Student: How can an antibody grip a largely helical surface where acidic side chains sit right beside greasy ones? The target is a MADF domain-containing protein from Acanthoscelides obtectus.

Target sequence: MNHLKIDTELLISAIESKNCIWDIACDEYKNRDIKNAAFLEVAAVVVHEFDRLSEKEKHETVLLIQKRWKTARDAYVRDRAKL

Starting antibody Fv: VH: EVQLVESGGGLVQPGGSLRLSCATSGFAFRYFAMSWVRQPPGKALEWLGFIRNSPSGGTTEYSASVKGRFSISRDNSQSILYLQMNTLRAEDSATYYCARLLMFLRVFNYWGQGTSVTVSS VL: DIVMTQSPSSLAVSAGEKVTMSCKSSQSLFNSKNGKNGLAWYQQKPGQSPKLLIYWASRRYSGVPDRFTGSGSGTDFTLTINGVQAEDLAVYYCKQSLNGFTFGGGTKLELK

Modelled complex:
């Protein structure tokens, strides 16, 4: 399976409860390990049978989800004109 | 396919109570916030309240017009949203819609067909 | 409370014409946390439930035709339909999402 289909609205909705991923005022936002653990939980929600994937596949999937979130965040949350 | 189907509307006397249901399918219900919105005949839409998704604690918020009289709950195992309406008044007569709330965008991106409530003596 | 005022209440146009309708809020809808205006537009065709068209004042929701354009910021917002089609006959509602949710009174679009 070379192309992962992710429901973007499910992704955004699953991230809603993970303050460390999106809330820059949250202390955990600065903690890479806490963010990575949160993204693993998000992956389990948005990826069918995520727990059945190999450790390599899980790692690659989480990277894809982080990339999809960054794209959605740039489209939905951040104002690029201020950078 | 995302589906939302309201039911439980009808005729009720002032001061009465009614419970509406919204049966959902085609999406992972427990991970979405949900909302109720009403529309009196020939009038504008009015937001009533929302309930957060389960990972966010399933907490509720209400408009001032219904706070204390209406209660929103959810059954994640059956994928059903509920609206309990108490102390009903004539001005509560409307079509009641359930809607899926995308909280990051704060928009209602899927709506049911509505169920009609008439409060009349 | 934030008051949402839409104008005109109704209008009639010929197919293919450009339509503009206004939505004004009693307070700025700019959200400093995300840099977006908490303003959305919904379409409600006769006998149907509403459909989301525009969020954050100017972003088209998935599947919404390019002829629908949202603009404005702060307290003044506009929905524009470039080349109205028969299926666009509806009432259009704006909605604020900065503090709770409040819909405007709607603008009814009719074809001549």
């Amino acid at each position: 399976m070379n192309h992962l289909k992710i429901d973007t609205e499910l992704l955004i909705s699953a991230i809603e409860s993970k303050n460390c991923i999106w809330d820059i005022a949250c202390d955990e936002y600065k903690n890479r390990d806490i963010k990575n653990a949160a993204f693993l939980e998000v992956a389990a929600v948005v990826v069918h049978e995520f727990d059945r994937l190999s450790e390599k596949e899980k790692h690659e999937t989480v990277l894809l989800i982080q990339k999809r979130w960054k794209t959605a965040r740039d489209a939905y949350v951040r104002d690029r004109a201020k950078l | 396919e995302v589906q939302l189907v309201e039911s439980g509307g009808g005729l009720v006397q002032p001061g009465g109570s009614l419970r509406l249901s919204c049966a959902t399918s085609g999406f992972a219900f427990r991970y979405f916030a949900m909302s109720w919105v009403r529309q009196p005949p020939g009038k504008a839409l009015e937001w009533l309240g929302f309930i957060r998704n389960s990972p966010s604690g399933g907490t509720t918020e209400y408009s001032a017009s219904v706070k204390g009289r209406f209660s929103i709950s959810r059954d994640n195992s059956q994928s059903i949203l509920y609206l309990q309406m108490n102390t009903l008044r004539a001005e509560d007569s409307a079509t009641y819609y359930c809607a899926r709330l995308l909280m990051f965008l704060r928009v209602f991106n899927y709506w049911g067909q509505g169920t009609s409530v008439t409060v009349s003596s | 409370d934030i008051v949402m005022t839409q104008s005109p209440s109704s209008l009639a146009v010929s197919a293919g014409e450009k339509v503009t309708m206004s939505c004004k809020s009693s307070q700025s809808l700019f959200n400093s946390k995300n840099g977006k205006n908490g303003l959305a537009w919904y379409q409600q065709k006769p006998g149907q439930s509403p459909k989301l068209l525009i969020y954050w004042a100017s972003r088209r929701y998935s599947g919404v035709p390019d002829r629908f354009t949202g603009s404005g910021s702060g307290t003044d917002f506009t929905l524009t339909i470039n080349g109205v089609q028969a299926e666009d006959l509806a009432v259009y509602y704006c909605k604020q999402s900065l503090n709770g949710f409040t819909f405007g009174g709607g603008t009814k679009l009719e074809l001549k």

Tutor: It has to cover nonpolar surface without stranding those charges. The structures and the changes in binding discussed here are all computed predictions, not measurements. H: and L: mark the binder's heavy and light chains, each numbered sequentially, and unprefixed residues are the target's. At the start, H:Arg100, H:Asn109 and L:Tyr61 surround Glu9, while H:Phe104 lies against the hydrophobic patch around Trp22. Each trial mutates the incumbent, the best design so far.

Student: What happens with H:Arg100 to Tyr plus H:Tyr110 to Ile, in CDR-H3?

Tutor: H:Arg100 forms a salt bridge with Glu9, which H:Tyr110 only grazes. The pair ranks far worse. No reliable pose emerges, so blaming the missing positive charge is only an inference.

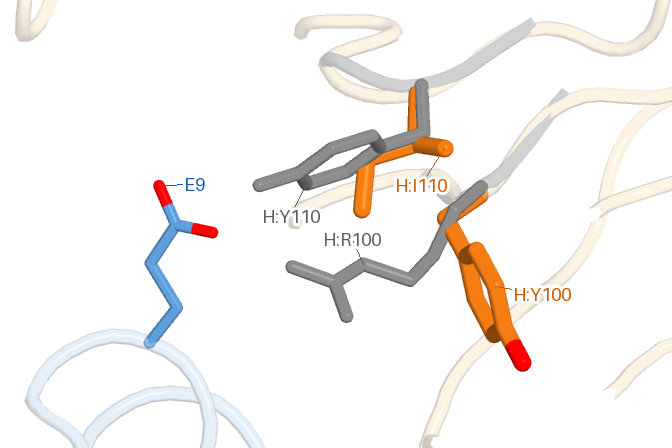
H:Arg100 to Tyr and H:Tyr110 to Ile near Glu9, overlaid on the earlier pose, with old side chains gray, new ones orange and target residues blue. Dashes in these pictures mark polar contacts in a single prediction; only those that persist from model to model count as bonds in the text.

Student: And H:Ala33 to Arg with L:Arg59 to Val?

Tutor: The alanine has no steady target contact, and L:Arg59 just brushes Ala75. This variant ranks worse. Its placement is too uncertain for contacts to explain why.

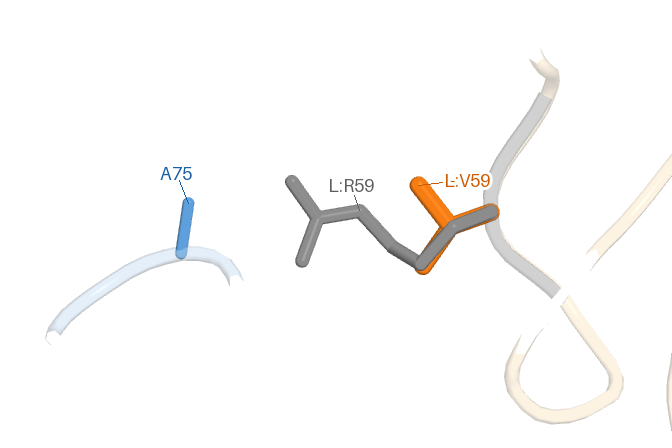
L:Arg59 to Val beside Ala75, overlaid on the earlier pose.

Student: What about H:Leu102 to Met?

Tutor: This CDR-H3 leucine rests against Glu9. Methionine ranks better, giving a new incumbent. It reaches Ile12 as well as Glu9, probably because its longer, flexible chain follows the helix surface. Elsewhere, the H:Met103 backbone gains a hydrogen bond to Glu16, and L:Lys36 a salt bridge to Asp79.

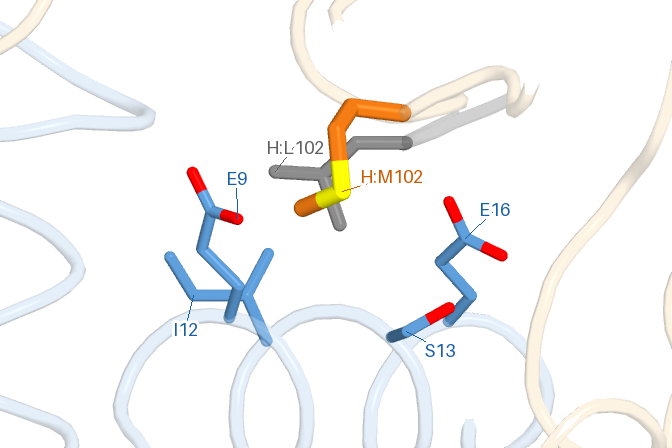
H:Leu102 to Met with Glu9, Ile12, Ser13 and Glu16.

Student: How does H:Phe104 to Leu fare alongside L:Lys36 to Ala?

Tutor: The phenylalanine contacts Ile12, Ile15, Glu16, Trp22 and Trp69, and its backbone bonds to Glu16; the lysine has that bridge to Asp79. Together the mutations rank better, and both are kept. Leucine retains the packing except at Trp69, while the bridge and the backbone bonds from H:103 and H:104 disappear. These losses don't explain the gain. Leucine may fit more comfortably, but this trial cannot divide the credit.

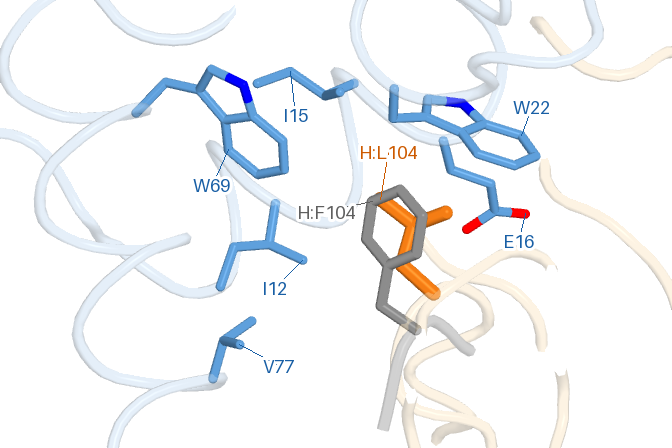
H:Phe104 to Leu among Ile12, Ile15, Glu16, Trp22 and Trp69.

Student: What does H:Asn109 to Asp do?

Tutor: The asparagine hydrogen-bonds to Glu9. With aspartate, the design ranks far worse. It hardly touches Glu9, which also loses its bridge to H:Arg100 and its bond to L:Tyr61. Replacing a donor with a negative charge probably repels the glutamate and unsettles the whole network.

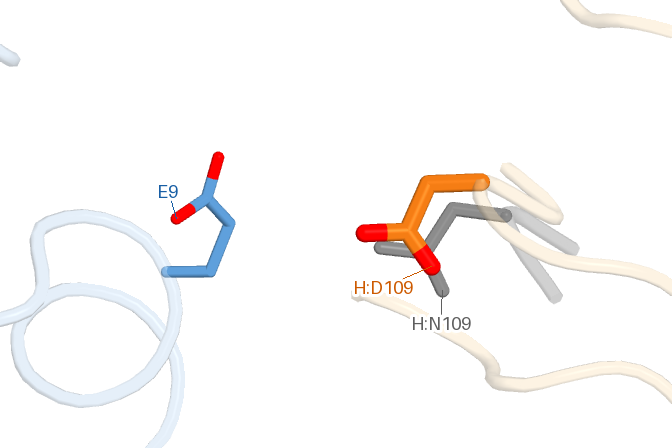
H:Asn109 to Asp beside Glu9.

Student: And L:Lys33 to Gly, in CDR-L1?

Tutor: The lysine only skims Ile24, and the mutant ranks about the same, so the incumbent stays. Glycine skims it too, while H:Leu104 gains Trp69 and L:Tyr55 loses Tyr76. This side chain seems to contribute little.

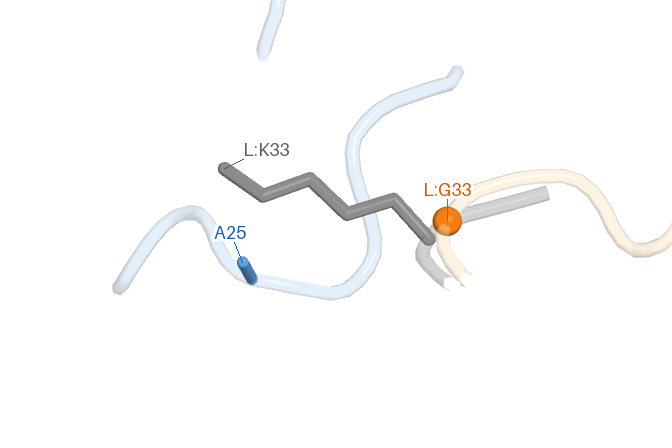
L:Lys33 to Gly near Ala25.

Student: What comes of L:Trp56 to Tyr?

Tutor: This CDR-L2 tryptophan leans on Tyr76 and Val77. The ranking is essentially unchanged, and tyrosine is not adopted. It gives up Tyr76 but touches Val77 and hydrogen-bonds to its backbone, and H:Leu105 also reaches Val77. The gains and loss may cancel.

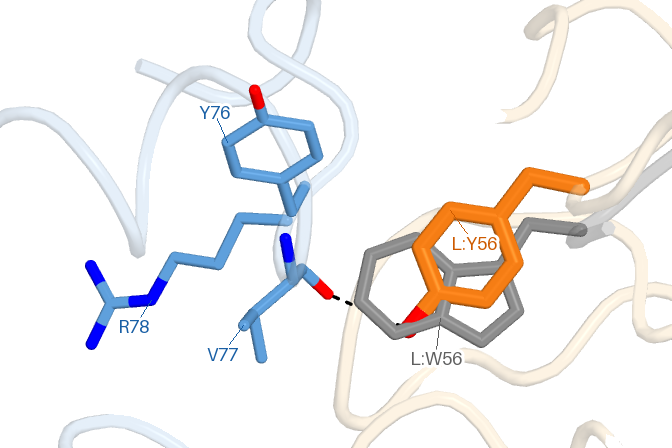
L:Trp56 to Tyr with Tyr76, Val77 and Arg78.

Student: How about L:Arg59 to Tyr?

Tutor: In this incumbent, the arginine lies against Tyr76 and Val77, bonds to the Val77 backbone and pairs with Asp79. Tyrosine ranks worse. Only the Tyr76 packing survives, suggesting that a neutral ring cannot replace those polar interactions.

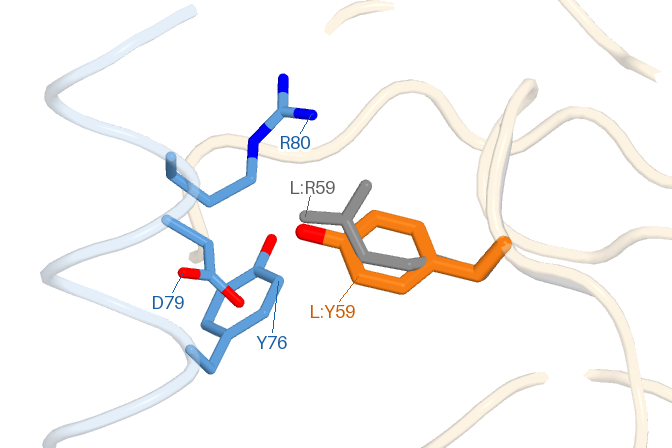
L:Arg59 to Tyr near Tyr76, Asp79 and Arg80, with the old binder overlaid on the new pose.

Student: And H:Ser56 to Leu, in CDR-H2?

Tutor: Serine makes glancing contact with Glu16 and Ser17. The mutation ranks worse. Leucine does pack against both, but it may screen polar groups from water without offering hydrogen bonds in return.

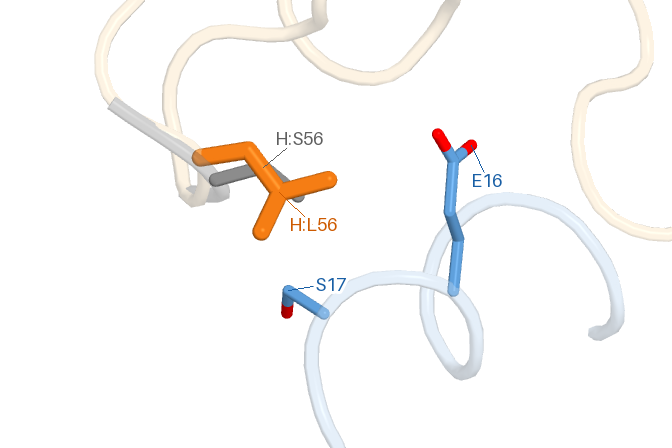
H:Ser56 to Leu beside Glu16 and Ser17.

Student: What happens with H:Leu104 to Tyr?

Tutor: Leucine sits against Ile12, Ile15, Glu16 and Trp22. The tyrosine variant ranks worse. It picks up Trp69 and restores the H:Met103 backbone bond to Glu16, yet loses its own packing on Ile15 and Glu16. A flat, hydroxyl-tipped ring probably matches this patch less well.

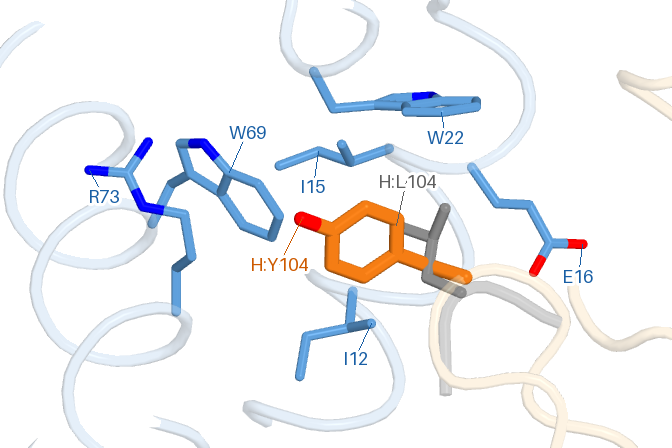
H:Leu104 to Tyr among Ile12, Ile15, Glu16, Trp22 and Trp69.

Student: What about H:Arg100 to Lys?

Tutor: Arginine supplies the salt bridge to Glu9. Lysine ranks worse, although the bridge persists; H:Leu104 gains Trp69 and L:Tyr55 loses Tyr76. Charge alone seems insufficient, perhaps because arginine's broad guanidinium group offers a carboxylate better hydrogen-bond geometry.

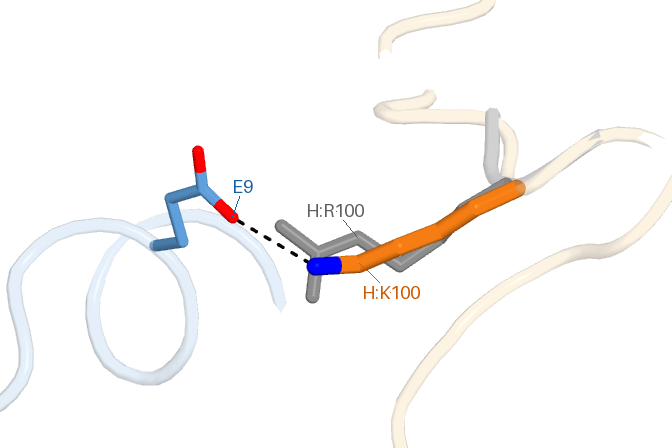
H:Arg100 to Lys beside Glu9.

Student: And L:Trp56 to Pro?

Tutor: The tryptophan still covers Tyr76 and Val77. Proline ranks better and joins the incumbent. It only brushes Ala75 and Tyr76, while H:Leu104 gains Trp69. That gain also appears in variants that don't improve, so it is an incomplete explanation. A compact, rigid residue may let the loop settle more favorably.

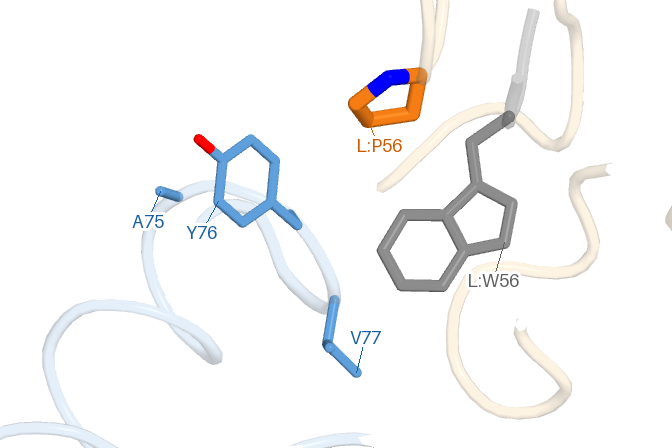
L:Trp56 to Pro with Ala75, Tyr76 and Val77.

Student: How do H:Tyr31 to Phe and H:Asn53 to Asp fare together?

Tutor: The tyrosine contacts Leu10 and Val45, and its backbone bonds to Ser13. The asparagine hydrogen-bonds to Glu16 and the Ser13 backbone. This combination ranks far worse. Phenylalanine preserves its position's contacts, but aspartate loses both bonds and puts a negative charge near Glu16, making it the likelier cause. L:Arg59 also comes close to the like-charged Arg78, and L:Phe30 meets Leu83.

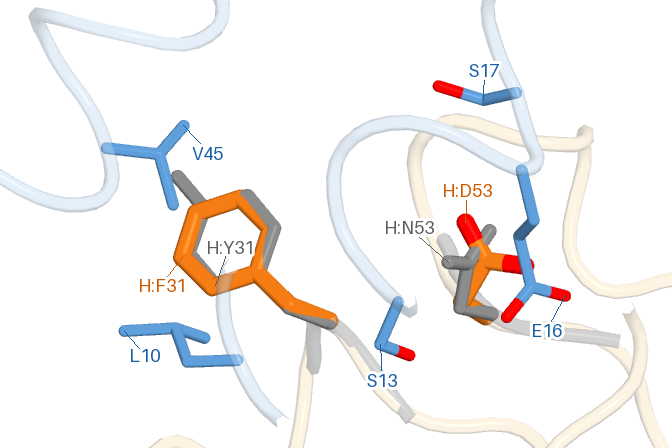
H:Tyr31 to Phe and H:Asn53 to Asp with Leu10, Ser13, Glu16 and Val45.

Student: What of H:Arg100 to Gly with L:Arg59 to Ile?

Tutor: H:Arg100 pairs with Glu9, while L:Arg59 now touches Ala75 and bonds to its backbone. The double mutant ranks worse. Glycine makes no steady contact, and isoleucine meets Ala75 and Tyr76 without that bond. L:Pro56 settles against Tyr76, but H:Tyr31 loses its bond to Ser13. Polar losses from either mutation could be responsible.

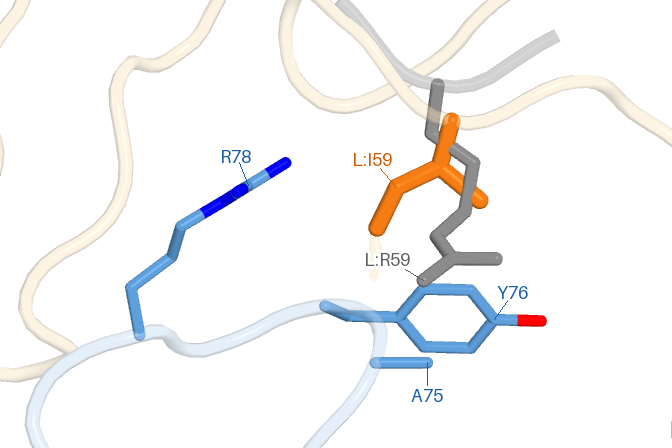
L:Arg59 to Ile near Ala75, Tyr76 and Arg78.

Student: And H:Asn109 to Thr with L:Asn34 to Arg?

Tutor: H:Asn109 bonds to Glu9; L:Asn34 rests on Arg78 and bonds to the backbones of Val77 and Asp79. The result is roughly a tie, so neither mutation is kept. Threonine packs against Glu9, and arginine merely grazes Trp22, Val77 and Arg78. Neighbors may compensate, as L:Gly35 and L:Asn37 bond to Asp79 and L:Ala36 meets Arg78.

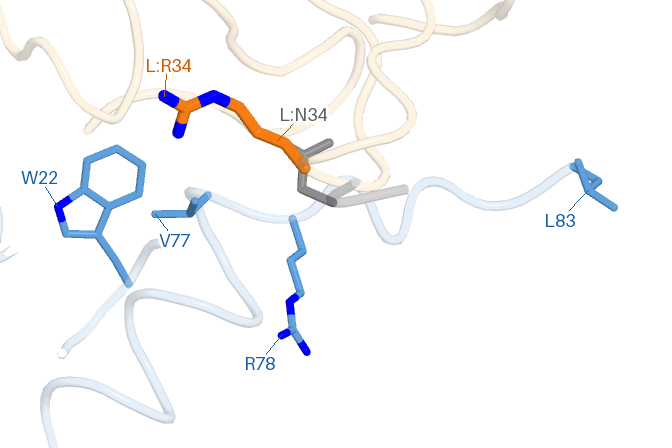
L:Asn34 to Arg with Trp22, Val77, Arg78 and Leu83.

Student: What does H:Ala28 to Lys do, in CDR-H1?

Tutor: Alanine scarcely reaches Leu10. Lysine ranks about level, leaving the incumbent in place. It contacts Leu10 and bonds to the Val45 backbone, but H:Tyr31 loses Leu10, so one contact may simply replace another.

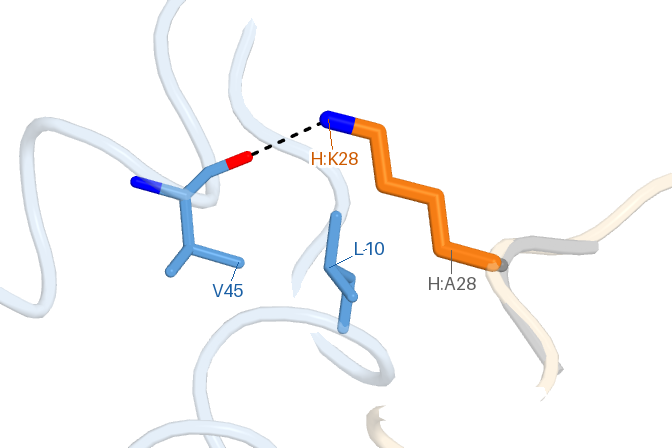
H:Ala28 to Lys beside Leu10 and Val45.

Student: And H:Leu104 to Phe?

Tutor: Leucine now touches Ile12, Ile15, Glu16, Trp22 and Trp69. Restoring phenylalanine ranks worse. Like tyrosine, it misses Ile15 and Glu16. This single mutation supports a preference for leucine in the current background, probably a matter of shape.

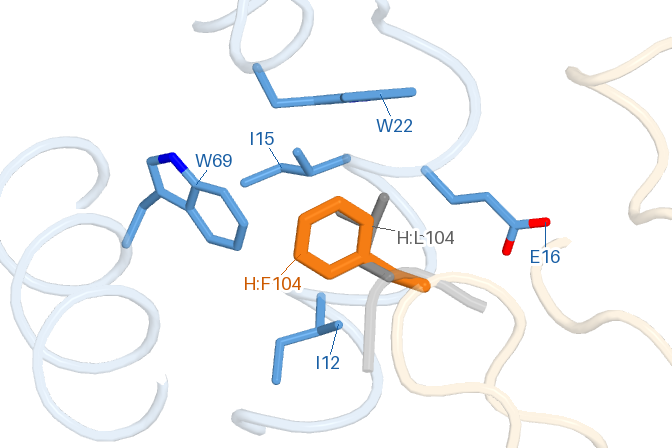
H:Leu104 to Phe among Ile12, Ile15, Glu16, Trp22 and Trp69.

Student: Which design comes out best overall?

Tutor: The one carrying H:Leu102 to Met, H:Phe104 to Leu, L:Lys36 to Ala and L:Trp56 to Pro. It ranks far better than the start, and its interface is confidently predicted.

Final sequence: VH: EVQLVESGGGLVQPGGSLRLSCATSGFAFRYFAMSWVRQPPGKALEWLGFIRNSPSGGTTEYSASVKGRFSISRDNSQSILYLQMNTLRAEDSATYYCARLMMLLRVFNYWGQGTSVTVSS VL: DIVMTQSPSSLAVSAGEKVTMSCKSSQSLFNSKNGANGLAWYQQKPGQSPKLLIYPASRRYSGVPDRFTGSGSGTDFTLTINGVQAEDLAVYYCKQSLNGFTFGGGTKLELK

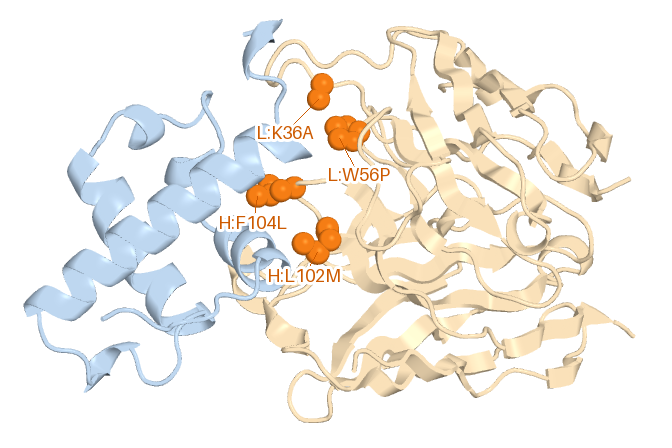
The final complex, with the target pale blue, the binder pale orange and side chains that differ from the start as orange spheres.

Student: So what does this target want from a binder?

Tutor: The predictions favor hydrogen-bond donors around its glutamates: H:Arg100, H:Asn109 and L:Tyr61 for Glu9, and H:Asn53 for Glu16. Arginine is preferred to lysine at H:100, while threonine appears tolerable at H:109, though it is seen only with another mutation.

For the hydrophobic patch, they favor nonaromatic, nonpolar side chains, with H:Met102 reaching Ile12 and H:Leu104 spanning Ile12, Ile15, Trp22 and Trp69. Further modelled packing comes from H:Leu105 on Ile12 and Tyr76, and from H:Tyr31 and H:Phe32 around Leu10. Along Ala75 to Asp79, the best design uses L:Arg59 and L:Asn34 to bond with the target's backbone, and compact proline at L:56.

The predictions argue against acidic residues facing Glu9 or Glu16, aromatic rings at H:104, leucine at H:56 and giving up either H:Arg100 or L:Arg59. Added contact alone is a poor guide to predicted binding here, where charge and fit seem to matter more.